Interviewer: What surface does this antibody Fv cover on its target, a bacterial catechol 2,3-dioxygenase-like enzyme of the lactoylglutathione lyase family?

Designer: A helical face rich in charged residues, plus neighbouring strands and loops. All structures and outcomes here are computed, not measured, and may be mistaken.

Interviewer: The target sequence is: MPLDHIVTFLLTQNPDAATRFYRDMLGFTFVRDDGFALVFDLHGTPLRIGKVPSHTPAQNTVLGWEVSDMKAVVAELSAKGVAFERYPNMGQDEQGICTFPTGDKVAWFKDPDGNVLSLSQHAAV

The starting design, numbered sequentially along each chain, is: VH: EVQLQQSGAELVKPGASVKLSCTASGFTLTTYDMHWVKQRPEQGLEWIGRIWTKLGWTRYDPKFQGKATITADTSSNSAYLQVSSLTSEDTAVYYCARVDYSDYDDYYWGQGTSVTVSS VL: DIQMTQTTSSLSASLGDRVTISCRASQDIKNFLNWYQQKPDGTVKLLIYYTSILQSGVPSRFSGSGSGTDYSLTISNLEQEDVATYFCQQEQSDVRTFGGGTKLEIK

Here is the predicted structure of the unmutated complex.
Amino acid sequence: MPLDHIVTFLLTQNPDAATRFYRDMLGFTFVRDDGFALVFDLHGTPLRIGKVPSHTPAQNTVLGWEVSDMKAVVAELSAKGVAFERYPNMGQDEQGICTFPTGDKVAWFKDPDGNVLSLSQHAAV
Amino acid sequence: EVQLQQSGAELVKPGASVKLSCTASGFTLTTYDMHWVKQRPEQGLEWIGRIWTKLGWTRYDPKFQGKATITADTSSNSAYLQVSSLTSEDTAVYYCARVDYSDYDDYYWGQGTSVTVSS
Amino acid sequence: DIQMTQTTSSLSASLGDRVTISCRASQDIKNFLNWYQQKPDGTVKLLIYYTSILQSGVPSRFSGSGSGTDYSLTISNLEQEDVATYFCQQEQSDVRTFGGGTKLEIK
């Protein structure tokens, strides 16, 4: 099966703000604007953010990262101005981190287009 | 060198239309998004709209919808702004601007085109 | 659309002064605010984006701050070349809007 490499996709109706977010806040490398999409390198995985005149974001997580130290990453992103989402009945701490009974941790945030993003830390064995 | 060269000043009558040009040199227009901005005499800046030059899609401030038309032409490496049904309120300097999402991420602005609507 | 208000339309100061220009949004713009400088000859350039990040080549005497609906541009150690009109501009919305501008003069 020649499905060699994964490519991630999002949509933006506001490419200026999307660039501020992914390049300047999250620190990902801007590769190019090819006229259809903003292209970023997510540490070896391409992200294409398609430019559209209008976008209604999904309610579910559409892109996420696994992290080894949730508290440290959340603190760093919060210091850069990322506002982590808070939901009722999720048992989130003051930083917005949810810890499940398994020990797994999740935190959610949004990009400027309202796309829901997440961080996950799997429980240590 | 990156440059946006805008067309010369226009003196036009009320009710007419005008079409302004913005020609890119030092880069290929279709690799960038282009914006148009209006500035009336002694007044602030008003964003008119943008064109995704490769796709041909446009987005306007609602108050310019139907008043302004933004187009691009790859063969001439130029963007255009047409303003219709001219009134004295359309007397302004009109700027084009390129948005570059690379390390020089700002609106690189043309020199402006003065349009005077007089009866 | 999001309205941007600069209540001070003009401002006079002396060389070496510290001046602050205010900008208010009609709703939370989540720090997606830029500052532009328009020189008397009409030349426009970006000074600051995302509230506080200086564009390359902008002197460090320029700084930006704010959050939510309230933002400001500060120019410390004012120089003659700083004579210009300063505009805030939000990009939280894909429909950009500018403040009315603040004209800075040296007395």

In the first trial, does heavy-chain Y101D make a better binder?

Designer: No, a far worse one is predicted. Y101, in CDR-H3, lies against the target's P15, D16, T19, F30, D33 and L38. With aspartate, no reliable placement emerges, probably because it removes a broad ring and brings negative charge near two target aspartates.

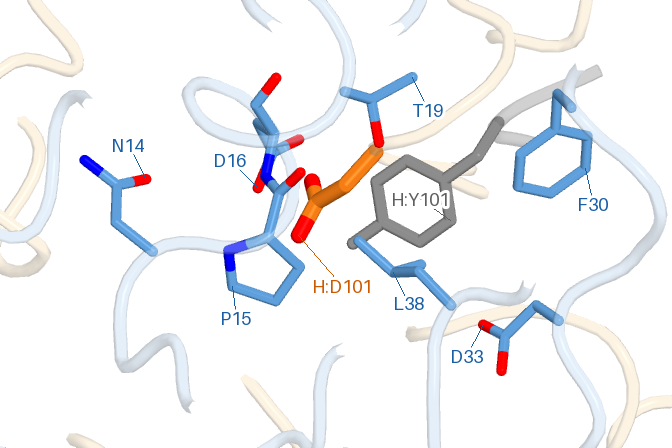
Heavy-chain Y101D laid onto the parent's pose near target D16, F30 and D33, with the old side chain gray, the new orange and target residues blue. Only one of the repeated predictions is pictured each time, with dashes for its possible hydrogen bonds; some don't hold up in repeat predictions, and the text doesn't count them.

Interviewer: What's the likely effect of heavy-chain D33Y with K54G?

Designer: Likely a large loss in binding. Heavy-chain D33, in CDR-H1, forms a salt bridge with target K51, though near the target's own D33. K54, in CDR-H2, rests on target G35 and F36. The variant cannot be positioned with confidence, and either mutation could be responsible.

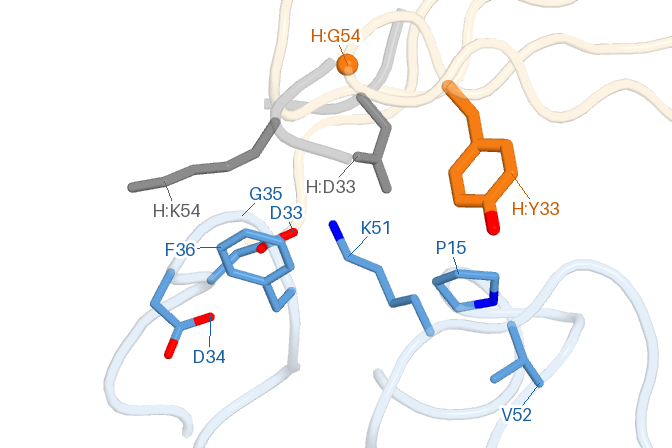
Heavy-chain D33Y and K54G with target D33, G35, F36 and K51.

Interviewer: Do heavy-chain Y107A and light-chain E91N give the target a stronger partner?

Designer: No, a much weaker one is predicted, with an uncertain binding position. Y107 only grazes target D16, while E91, in CDR-L3, pairs with target R20. Neutral asparagine cannot form that salt bridge, but losing the tyrosine may matter too.

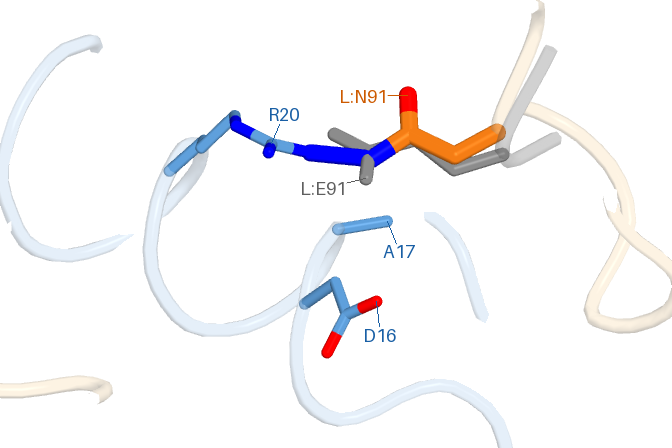
Light-chain E91N with target D16, A17 and R20.

Interviewer: True or false: light-chain Y50L strengthens binding.

Designer: True, predicted binding improves greatly. This CDR-L2 tyrosine touches target M25, whereas leucine reaches both M25 and R20. A compact hydrophobic side chain may fit better between methionine and the arginine's carbon chain. This variant becomes the parent sequence.

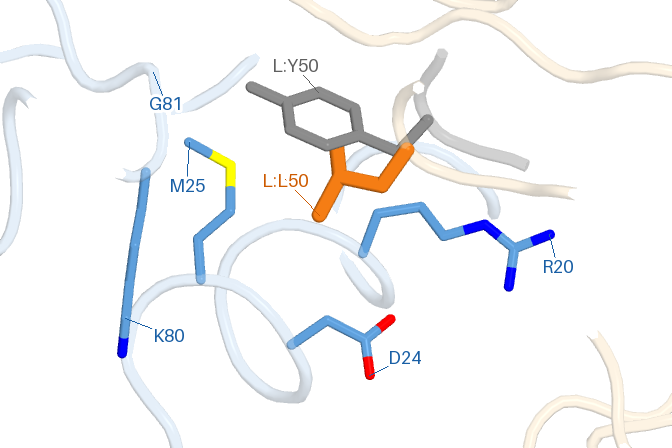
Light-chain Y50L with target R20, D24 and M25.

Interviewer: Would you expect light-chain I53L with R96F to loosen the hold?

Designer: No, the modelled hold tightens. Position 53, in CDR-L2, sits against target D24 either way. In CDR-L3, F96 still contacts target D16 but gives up arginine's salt bridge, and light-chain Q92 loses a backbone hydrogen bond to target N14. These contacts don't explain the gain, and neither mutation can take sole credit. Both are carried forward.

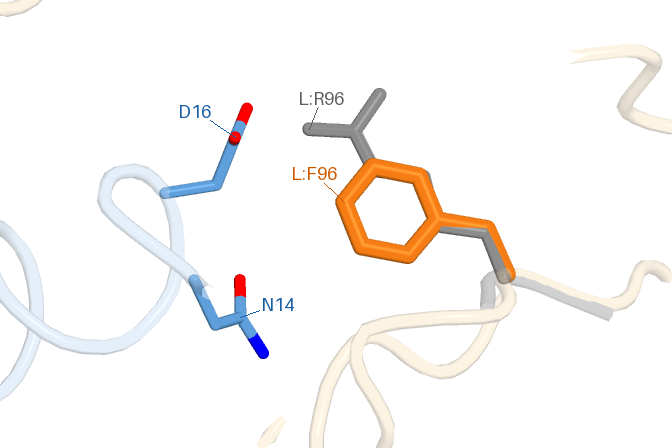
Light-chain R96F with target N14 and D16.

Interviewer: Do heavy-chain W52E and light-chain L50V improve this binder?

Designer: No, it is predicted to be far worse. W52, in CDR-H2, covers target P15, K51, V52 and P53. Glutamate keeps only K51, adding a salt bridge there. V50 loses leucine's contact with target D24, and heavy-chain D106 loses its salt bridge to target R20. The new charge pair seemingly cannot repay these combined losses.

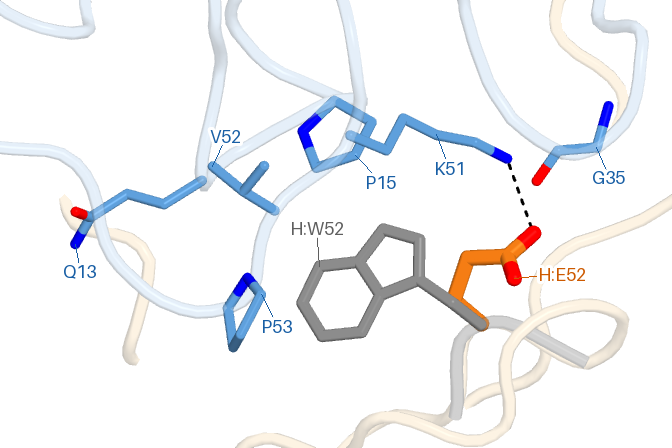
Heavy-chain W52E with target P15, K51, V52 and P53.

Interviewer: What's the likely effect of light-chain F32T with E91M?

Designer: Likely a large drop in binding, with no dependable pose. F32, in CDR-L1, nestles among target A17, R20, F21, M25 and P112. Threonine is probably too small for that mostly hydrophobic patch, and methionine lacks E91's charge for R20. Their shares can't be separated.

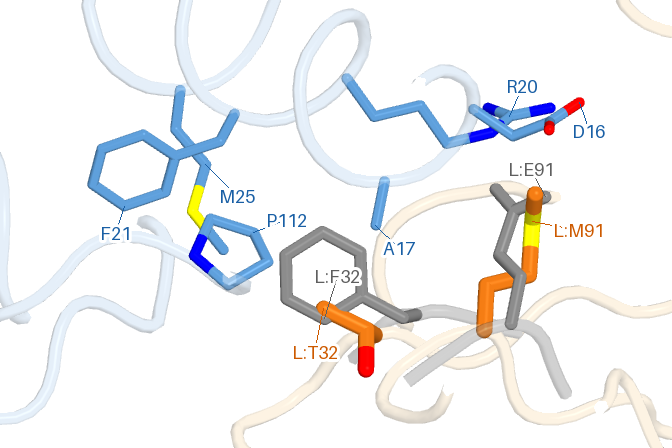
Light-chain F32T and E91M with target A17, R20, F21, M25 and P112.

Interviewer: Does light-chain N31K give the target a stronger partner?

Designer: No, a roughly equivalent one in the prediction. This CDR-L1 asparagine skims target K80 and G81. Lysine settles against G81, apparently too little to matter, so the parent sequence stays.

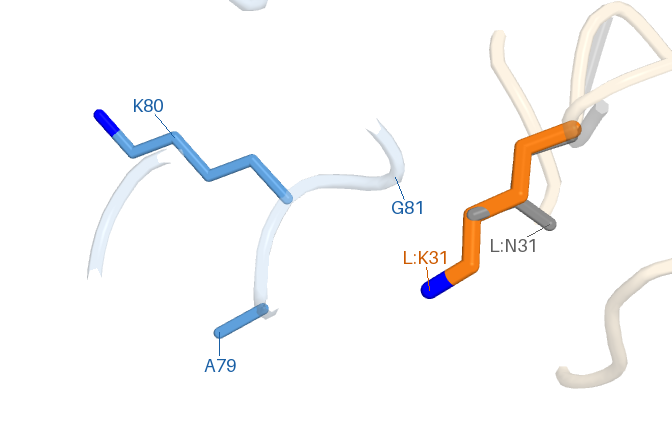
Light-chain N31K with target A79, K80 and G81.

Interviewer: True or false: heavy-chain Y101I strengthens binding.

Designer: False; computed binding gets much weaker. Isoleucine keeps target D16, T19 and the backbone hydrogen bond to R23, but loses P15, F30, D33 and L38. Heavy-chain R50 also slips off target P15, and W52 off V52 and P53. Since aspartate also fares badly here, tyrosine's size and shape seem important, beyond hydrophobicity alone.

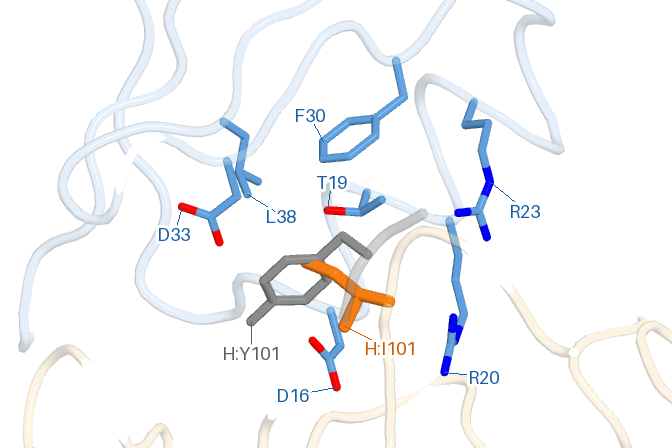
Heavy-chain Y101I with target D16, T19, F30, D33 and L38.

Interviewer: Would you expect heavy-chain R59K with V99A to loosen the hold?

Designer: No, the predicted hold is essentially unchanged. Before and after, position 59 in CDR-H2 just brushes target P53, as position 99 in CDR-H3 does D16. Heavy-chain W52 loses contact with target V52 at no evident cost. Neither mutation is kept.

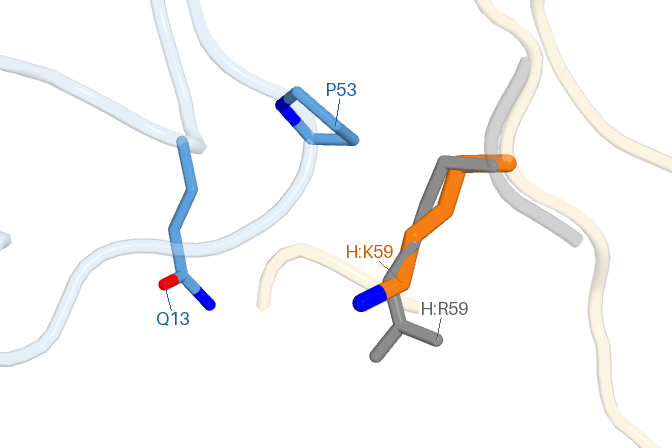
Heavy-chain R59K with target Q13 and P53.

Interviewer: Do heavy-chain L55S and light-chain F32S make a better binder?

Designer: No, a worse one is predicted. L55, in CDR-H2, leans on target F36, which serine scarcely reaches. S32 makes no lasting target contact, and heavy-chain D106 loses its salt bridge to target R20. I suspect the vacated F32 patch, though this trial doesn't isolate it.

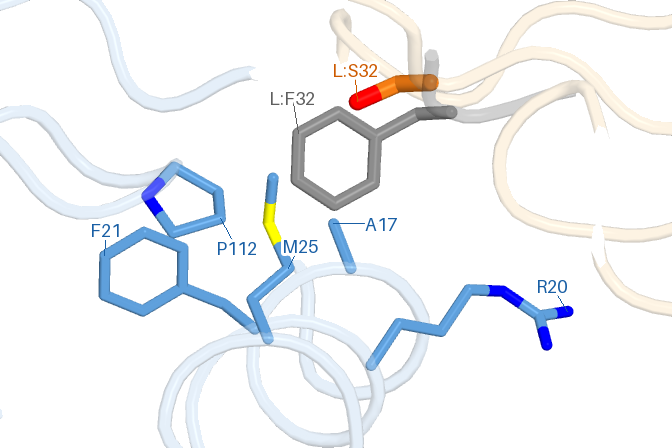
Light-chain F32S with target A17, R20, F21, M25 and P112.

Interviewer: What's the likely effect of heavy-chain L29I?

Designer: Likely no real change in binding. Neither side chain at this CDR-H1 position consistently touches the target, and the two are chemically similar. The parent sequence stays.

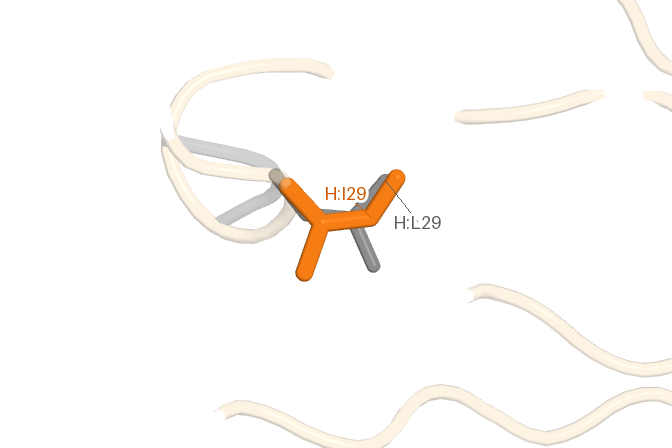
Heavy-chain L29I, with no target residue close enough to draw.

Interviewer: Do heavy-chain L55N and light-chain N31K give the target a stronger partner?

Designer: Yes, a stronger one is predicted. N55 largely gives up leucine's contact with target F36, while K31 now hydrogen-bonds to the backbone of target A79. N31K alone makes no real difference, so the gain seems to need L55N, by itself or in combination, though its own contacts don't show why. Both join the parent sequence.

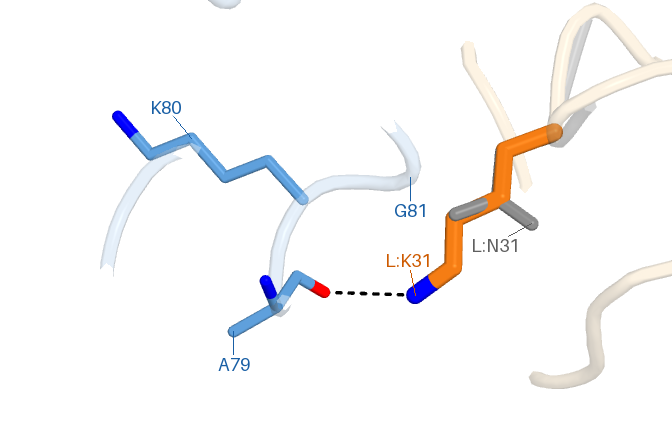
Light-chain N31K with target A79, K80 and G81.

Interviewer: True or false: heavy-chain S102G with light-chain E91L strengthens binding.

Designer: False; modelled binding weakens sharply. In CDR-H3, G102 trades serine's contact with target F30 for a backbone hydrogen bond to R23. L91 keeps its backbone hydrogen bond to target N14 and touches D16, while light-chain F96 gains contact with N14, but the salt bridge from position 91 to R20 disappears. Every E91 replacement accompanies a large loss, suggesting its charge matters, although each comes with another mutation.

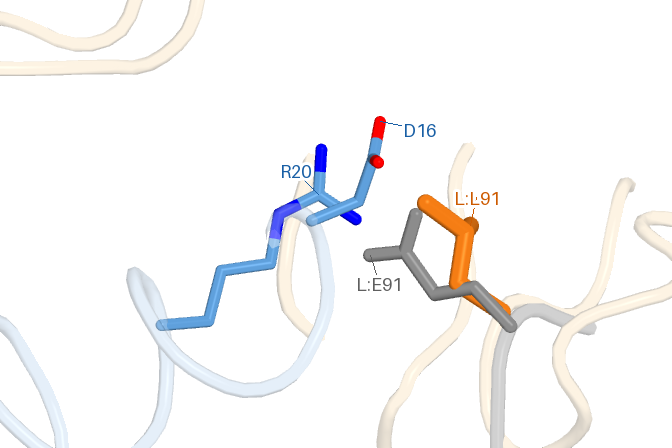
Light-chain E91L with target D16 and R20.

Interviewer: Which design is best overall?

Designer: The one with heavy-chain L55N and light-chain N31K, Y50L, I53L and R96F. It is predicted to bind far better than the start, with a confidently modelled interface.

Its sequence is: VH: EVQLQQSGAELVKPGASVKLSCTASGFTLTTYDMHWVKQRPEQGLEWIGRIWTKNGWTRYDPKFQGKATITADTSSNSAYLQVSSLTSEDTAVYYCARVDYSDYDDYYWGQGTSVTVSS VL: DIQMTQTTSSLSASLGDRVTISCRASQDIKKFLNWYQQKPDGTVKLLIYLTSLLQSGVPSRFSGSGSGTDYSLTISNLEQEDVATYFCQQEQSDVFTFGGGTKLEIK

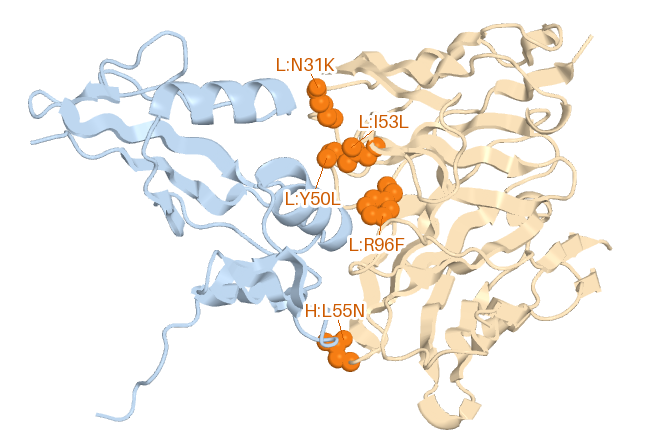
The final complex, with the target pale blue, the binder pale orange and side chains that differ from the start as orange spheres.

Interviewer: What does this target want from a binder?

Designer: The predictions favor broad aromatic coverage: heavy-chain Y101 across the target patch from P15 to L38, heavy-chain W52 over K51 to P53, and light-chain F32 beside F21 and M25. They favor leucine over tyrosine at light-chain 50, against R20 and M25, and keeping the acids at light-chain 91 and heavy-chain 33 opposite R20 and K51. Light-chain L53 with F96 is favored as a pair, as is heavy-chain N55 with light-chain K31.

They disfavor shrinking those broad aromatics, even when a salt bridge is gained, or neutralizing light-chain E91. Only Y101 and light-chain 50 among these core positions are tested alone, so advice on the others is less certain.